# Fitting a helical minibinder to a bacterial peroxiredoxin

How can a helix grip a surface made mostly of loops, where hydrophobic side chains lie among charges and polar backbone? Covering a greasy patch is favorable, but any polar group stripped of water along the way needs a new partner. This was the problem posed by a site on a bacterial thioredoxin-dependent peroxiredoxin.

Target sequence: MTNKKLIESDKAPDFSAPDQSGKIRSLSEFYGKWLLLYFYPKDFTAGCTVEAEKFRDNFEKLKSLVTILGASADDVSSHSRFCQKYNLPFDLISDSEEKVIKSYGADGIIFARRCSFLIDPKGIIRKIYDKVDPKAHAQQIIQDLERL

Starting minibinder: DDRKAEKIEMYDQLEATLPVGKRFAKTPAQKATFKRMMRKVFDEYRRRNGNVLPPDMEEYYVSQFN

Computed backbone of the complex, before any changes:
């Protein structure tokens, strides 16, 4: 088994997974737009809630720059409740078998790590955020994209 | 620095074990499941760090299950 780690300029691994509504989402639907695919450990925990709320609270600026897609191993119904409770204006994919998580090297000890991938309109990884601060990440993304 | 980042990652994993909504271990079976998950997190930390745990991680584990 290779120990290859994704680096900037790699092609983003494909994915196909249901979102909080049950709709199957795949990498190719985001071509032509910037995508932030962010991984997080588990719905409803304090760090994950703060991260999602910061994306929500900055969403008007973010949506002009990038599409936000979250991913964790929680099931569709958990994501639906999480989105509804916190009024999240972006989508979350359910990766219950951890296929997407593992293909991005985002697997942690038990749950996904808190890390993010900025993917350009051609599906190329342009920035990897391996150690995300949930309070600062939304603003970090805005700043990085405004410098492009 | 790297040890701070690893402690933060480990606390993220521990926090995900104790989700909001009081899935905190209350029955003997739940306590056993929770202890097994915590052990997995601690064993991995030891593997990465020369077979030692920081004292605060050991105290945290004891405080949850004594």
């Amino acid at each position: 088994m290779t120990n290859k780690k994704l680096i900037e300029s790699d092609k983003a691994p494909d994915f196909s997974a249901p979102d909080q509504s049950g709709k199957i989402r795949s990498l190719s639907e985001f071509y032509g737009k910037w995508l932030l695919l962010y991984f997080y450990p588990k719905d409803f925990t304090a760090g994950c809630t703060v991260e999602a709320e910061k994306f929500r609270d900055n969403f008007e600026k973010l949506k002009s720059l990038v599409t936000i897609l979250g991913a964790s191993a929680d099931d569709v119904s958990s994501h639906s409740r999480f989105c509804q409770k916190y009024n999240l204006p972006f989508d979350l994919i359910s990766d219950s078998e951890e296929k997407v998580i593992k293909s991005y090297g985002a697997d942690g000890i038990i749950f996904a790590r808190r890390c993010s991938f900025l993917i350009d309109p051609k599906g190329i990884i342009r920035k990897i955020y391996d150690k995300v601060d949930p309070k600062a990440h939304a603003q970090q993304i805005i700043q990085d994209l405004e410098r492009l | 620095d790297d040890r701070k980042a690893e402690k933060i990652e480990m606390y993220d994993q521990l926090e995900a074990t104790l989700p909001v909504g009081k899935r905190f271990a209350k029955t003997p079976a739940q306590k056993a499941t929770f202890k097994r998950m915590m052990r997995k997190v601690f064993d991995e930390y030891r593997r990465r760090n020369g077979n030692v745990l920081p004292p605060d991680m050991e105290e945290y584990y004891v405080s949850q299950f004594n």

All structures and binding changes here were computed, and none was confirmed by experiment. Each mutant was made from the running best, initially the starting design. Mutations were always in the binder, and the target's residues are labelled as such.

## Helix 1 and the target's 109–111 loop

The first mutant was E9L/Q13Y/E15Q/K40R. On helix 1, E9 had rested against target R113, Q13 had hydrogen-bonded to the backbone of target I109, I110 and F111, and E15 had met target T45 and A46. K40, on helix 2, had only grazed target I109 and I110. Carrying these mutations, the binder was predicted to be severely impaired relative to the running best. No reliable pose emerged. Tyrosine may have been too bulky for the loop, but the four changes could not be separated.

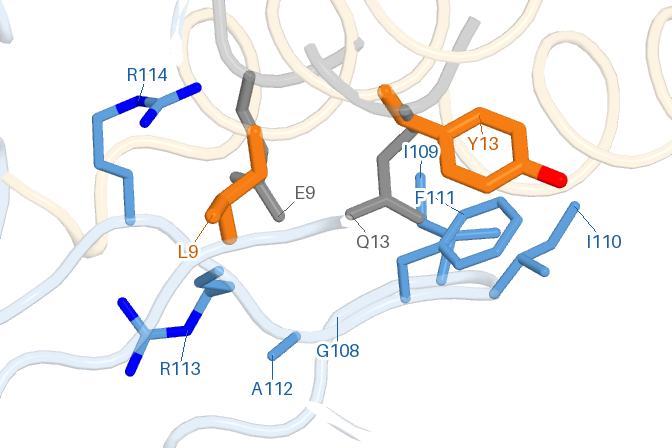
Q13Y and E9L laid onto the earlier pose near target I109, F111 and R113, with old side chains gray, new ones orange and target residues blue. Here and below, any dashes link polar atoms that lie close in one sampled model; the discussion ignores those that don't recur across predictions.

Q13E changed only the glutamine that had bonded to the loop backbone and leaned on target I109 and F111. The binder was now expected to bind far less readily, and it could not be placed with confidence. Exchanging an amide for a similarly sized carboxylate was costly in this background, for reasons the contacts did not reveal.

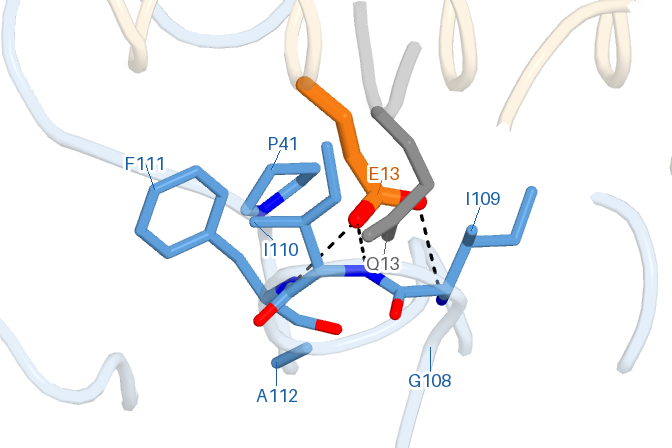
Q13E beside target P41, I109, I110 and F111.

Q13M/R48L replaced the same glutamine and an arginine that had brushed target I109. Predicted affinity turned out much lower, again without a dependable pose. Methionine has roughly glutamine's reach but lacks its amide, so lost backbone hydrogen bonds were a plausible cause, although R48L may have contributed.

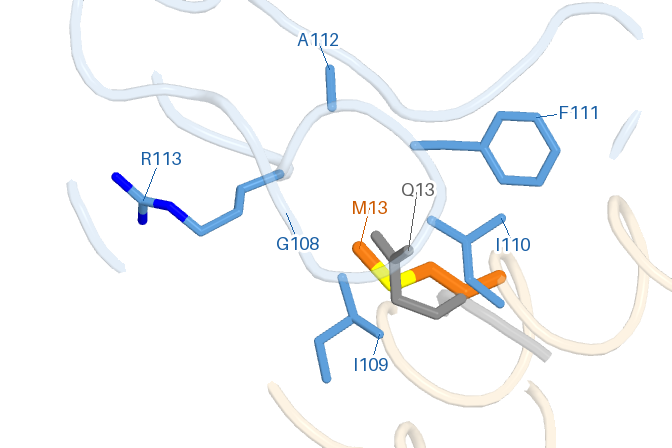
Q13M beside the target stretch from G108 to R113.

## Around target P41 and R114

In E15Q/A16V, the old glutamate had touched target T45 and bonded to the backbone of target A46, while the alanine had sat against target K42 and F111. In the model, this binder appeared to bind about as tightly as the running best, and it was not adopted. Q15 had no lasting contact, V16 met target P41 and F111, and Q13 lost its bond to target I109. Either E15's contacts were worth little or the valine compensated for them.

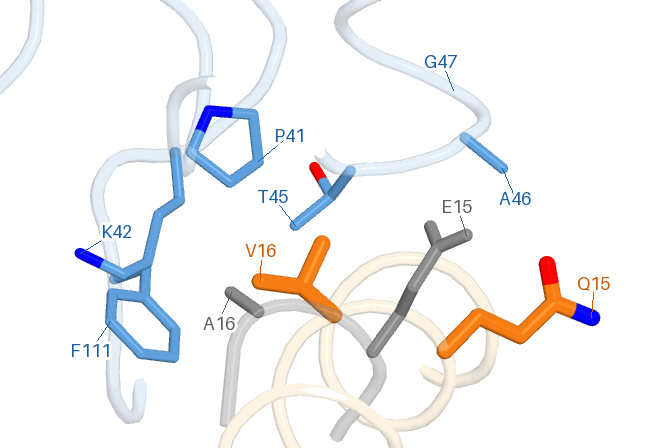
A16V and E15Q near target P41, K42, T45, A46 and F111.

Consider D12A/E44G. D12 had formed a salt bridge with target R114, and E44 on helix 2 had lain against target I109. Computed affinity was sharply lowered, and no convincing complex formed. Alanine cannot pair with arginine, and glycine both removes a side chain and tends to destabilize a helix, so either mutation could have been responsible.

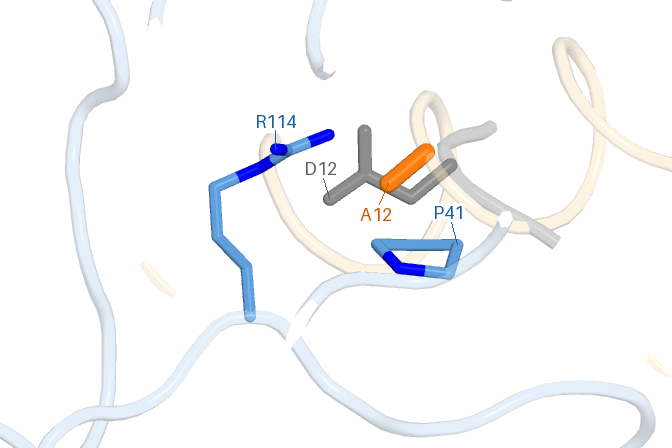
D12A with target P41 and R114.

## The side chains of target I110 and F111

T17I altered a helix 1 threonine that had scarcely reached target F111. Predicted binding improved, and this mutant became the running best. I17 nestled against target I110 and F111, probably covering these hydrophobic groups better than a small polar residue could. Farther away, K4 gained a salt bridge with target D133, E6 gained one with target K131, and I8 settled against target D133. Q13's bond to target I109 and V41's contact with target I110 were lost.

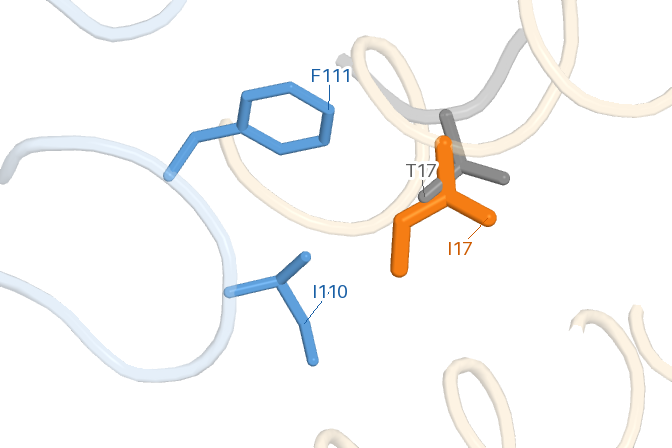
T17I with target I110 and F111.

D2E/M37W changed an aspartate with no regular partner and a helix 2 methionine that had touched target I110. Carrying both, the binder was improved in modelled binding, and the pair was carried forward. W37 spanned target I110 and F111, E2 stayed free, and E9 gained a salt bridge with target K131. Broader hydrophobic cover by the indole was a reasonable explanation, though M37W was not tested alone.

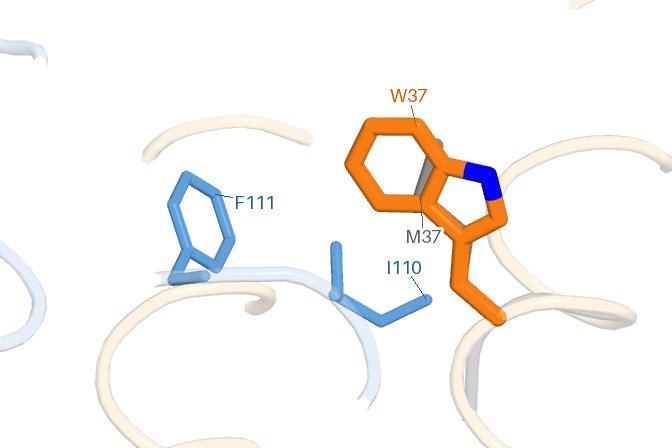
M37W with target I110 and F111.

A16V, now by itself, enlarged an alanine that had rested on target F111. The binder was predicted to bind less readily, so alanine stayed. V16 touched target P41, K42, T45 and F111, while D12 lost contact with target P41. The branched side chain may have crowded its neighbors. Since E15Q/A16V had been neutral, any such penalty apparently depended on the surrounding residues.

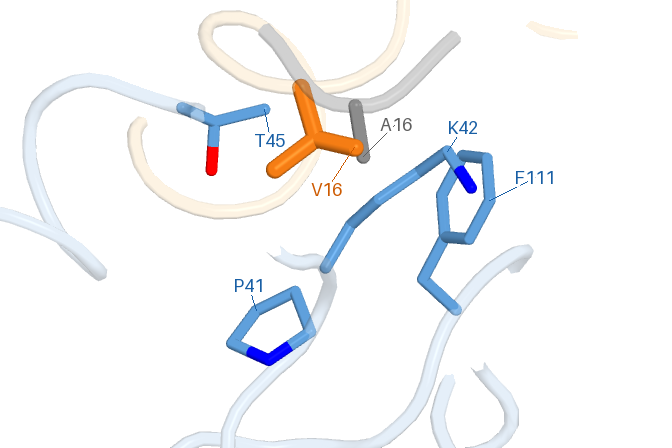
A16V among target P41, K42, T45 and F111.

A5V/I17T/V20E/W37M came next. A5 had contacted target K131, V20 had met target K42 and F111, and I17 and W37 had both covered target I110 and F111. Computed affinity turned out far lower. V5 kept its contact and E20 formed a salt bridge with target K42, but E20 and M37 missed target F111, T17 only skimmed the hydrophobic pair, and E6 lost its bridge. The new ion pair probably could not repay these combined losses.

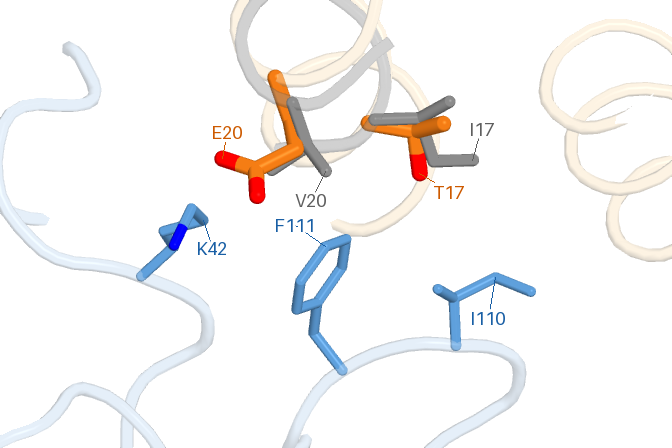
V20E and I17T near target K42, I110 and F111.

## Polar contacts at the center of the site

E6D/D12N/V41I/E44D made four conservative substitutions. E6 and D12 had paired with target K131 and R114, respectively, while V41 and E44 had leaned on target I109. With these changes, the modelled binder appeared to bind much less tightly, and its position was uncertain. As in D12A/E44G, both positions 12 and 44 had changed, so loss of the charge facing target R114 remained a likely but unproven cause.

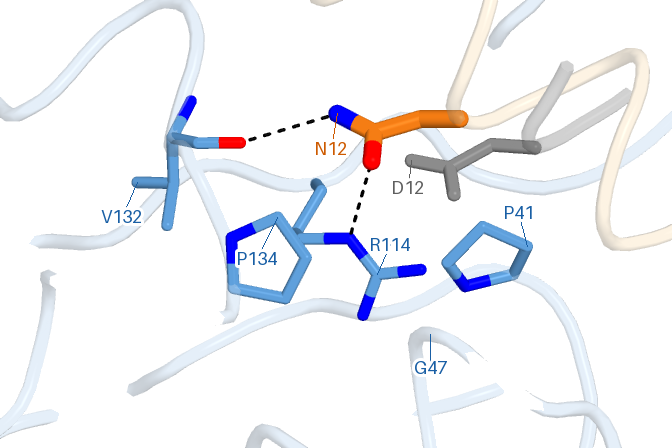
D12N near target P41, R114, V132 and P134.

Consider Q13E/P19E/F24N/W37M. Q13 had bonded to the backbone of target I110 and F111, W37 had covered those residues, and neither P19 nor F24 had held a steady contact. Predicted affinity was raised, making this the running best. E13 bonded to the backbone of target I109 as well as I110 and F111, and E19 reached target K42 and T45. M37 still touched the hydrophobic pair, and N24 stayed free. E9's bridge to target K131 disappeared, as did an unfavorable approach of R48 to that lysine.

A carboxylate can accept hydrogen bonds from successive backbone NH groups, which may have suited this loop. Yet Q13E alone had fared very badly in the starting design. Its effect seemed to depend on context, and no single mutation could claim this gain.

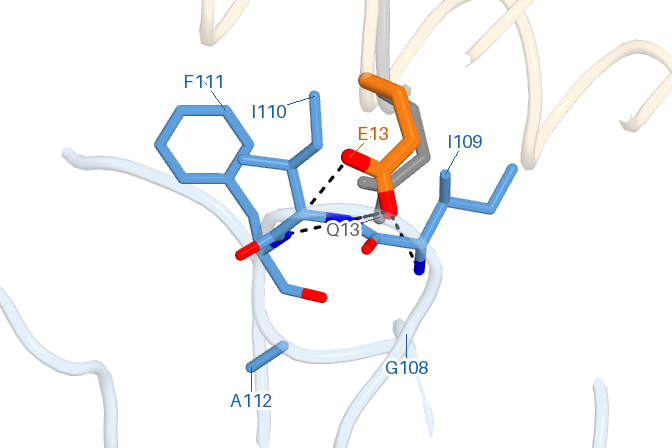
Q13E beside the target stretch from G108 to A112.

E13W/I17K replaced the loop-binding glutamate and an isoleucine that had rested on target I110. Expected binding worsened greatly, and no trustworthy pose was found. Tryptophan probably could not reproduce the backbone bonds, while lysine would have brought a charge to a hydrophobic surface.

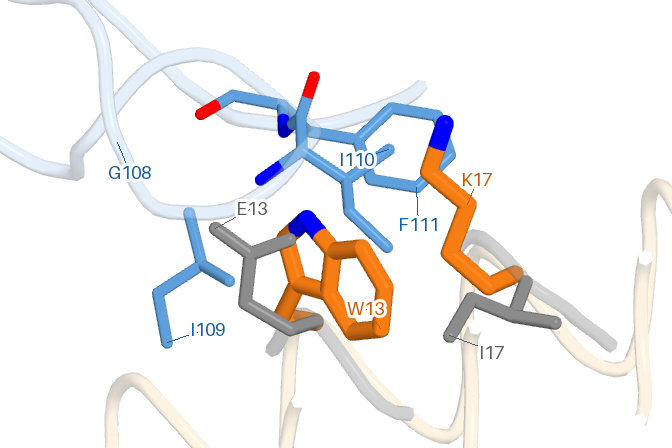
E13W and I17K laid onto the earlier pose near target I109, I110 and F111.

E13I/M37L changed that glutamate again, along with the methionine lying against target I110 and F111. Carrying them, the binder was impaired in predicted binding. I13 left the loop for target P41, and L37 only brushed target I109 and I110. The binder shifted, and K4 lost target D133 and approached the like charge of target K135. An aliphatic side chain cannot hydrogen-bond, which may have let the helix slip.

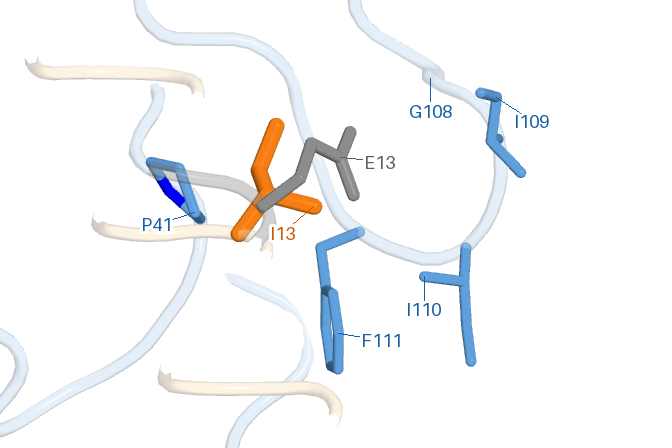
E13I near target P41, I109, I110 and F111.

## Along helix 1, from target K131 to K42

E6Q/R48L removed two charges: E6 had paired with target K131, and R48 had lightly touched target I109. The binder was now computed to bind far less readily. Neither new residue held a contact, and the pose moved, separating K4 from target D133 and I8 from target D133 and P134. E9 gained a bridge to target R113, and E19 a bond to the backbone of target A46. E6 may have helped position this end of the helix, but R48L could not be excluded as a cause.

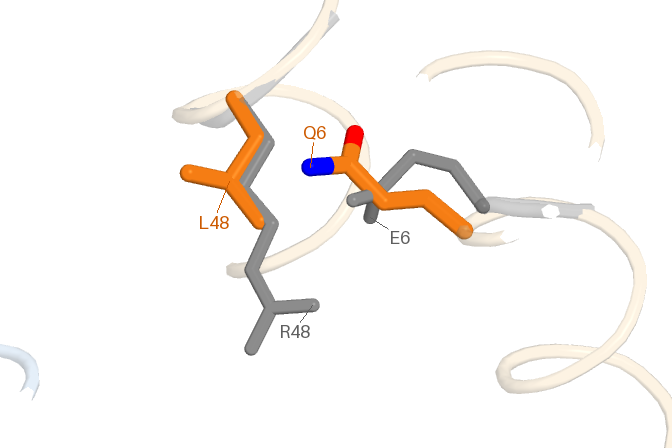
E6Q and R48L, with the old binder laid onto the new pose.

E6D/E13D/A16G/M37A shortened four side chains. E6 had bridged to target K131, E13 had bonded to the loop backbone, A16 had met target K42 and F111, and M37 had covered target I110 and F111. Modelled affinity turned out much lower. D6 preserved its bridge, but D13 kept a backbone bond only to target F111, G16 and A37 hardly reached the surface, and E19 lost target K42 and T45. Insufficient reach at the center was the likely problem.

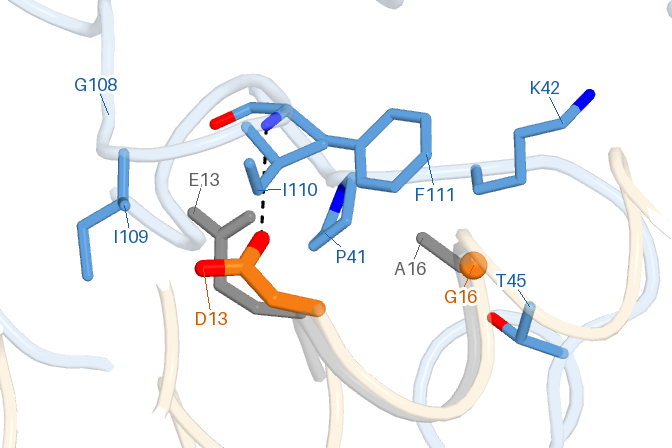
E13D and A16G near target K42, T45, I110 and F111.

E13K/E15A/A16L/R48Q altered the glutamates that had bonded to the backbone of the target's 109–111 loop and A46, the alanine against target K42 and F111, and the arginine near target I109. In the prediction, this binder appeared to bind far less tightly and had no well-defined pose. Lysine's ammonium group cannot accept hydrogen bonds, and leucine may have overfilled position 16, though neither effect was isolated.

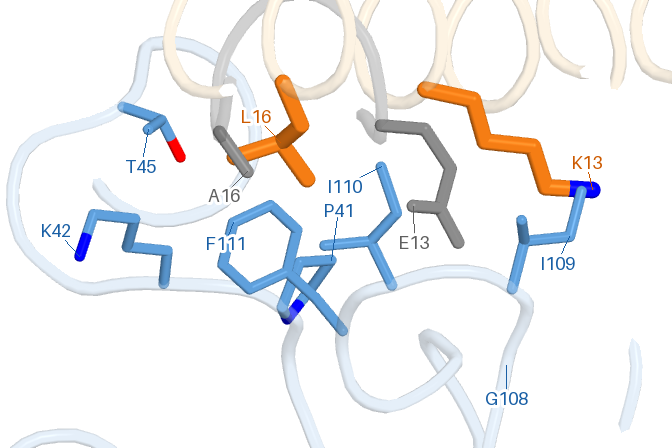
A16L and E13K near target P41, K42, I109 and F111.

Consider A5D/I8W. A5 had lain against target K131, and I8 against target D133 and P134. Expected affinity was greatly lowered. D5 merely grazed target K131, W8 did the same at target V132, and the bridges made by K4 and E6 broke. E9 again paired with target R113. A bulky indole, or a new acid near target D133, may have pushed this end of the helix away.

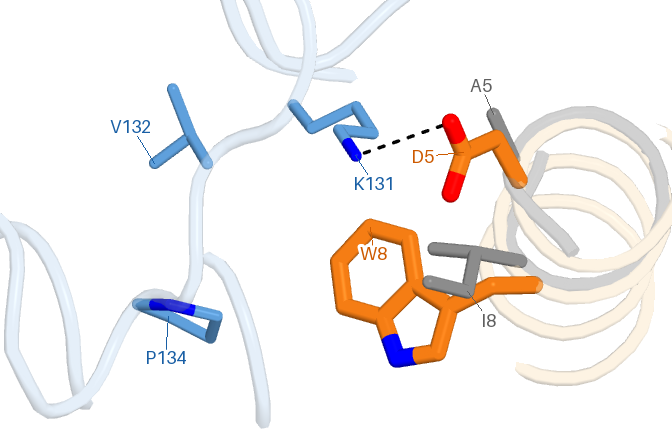
I8W and A5D near target K131, V132 and P134, with the old binder laid onto the new pose.

## The interface as a whole

The best design was the one produced by Q13E/P19E/F24N/W37M. It differed from the start by D2E/Q13E/T17I/P19E/F24N and was predicted to bind far better, with a confidently modelled interface.

Final sequence: DERKAEKIEMYDELEAILEVGKRNAKTPAQKATFKRMMRKVFDEYRRRNGNVLPPDMEEYYVSQFN

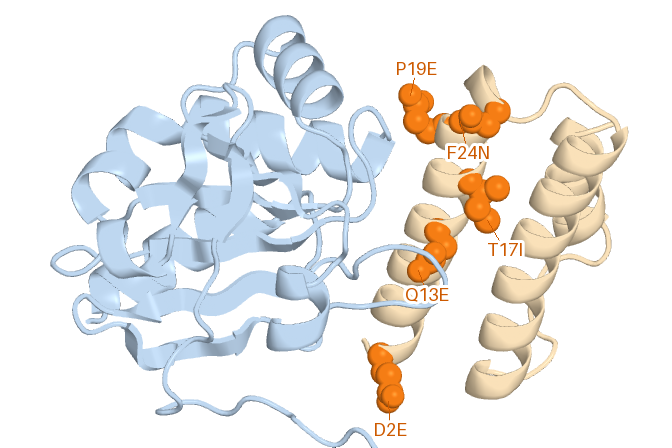
The final complex, with the target pale blue, the binder pale orange and side chains that differ from the start as orange spheres.

The predictions favored hydrophobic cover for target I109, I110 and F111, supplied by binder I17, V20, M37 and V41. Isoleucine at 17 had the clearest support, and either methionine or tryptophan served at 37. Position 13 called for a hydrogen-bond acceptor long enough to reach the loop backbone: glutamine or, in a suitable background, glutamate. Alanine was the safest choice at 16.

Around this center, the favored designs paired D12 with target R114, E6 with target K131 and K4 with target D133, keeping A5 and I8 close against the surface. Much of that evidence came from combined mutations. With that caution, the predictions argued against removing these charge pairs, placing bulky, nonpolar, short or positive residues at 13, stripping hydrophobic cover from the loop, or adding bulk and negative charge around positions 5 and 8.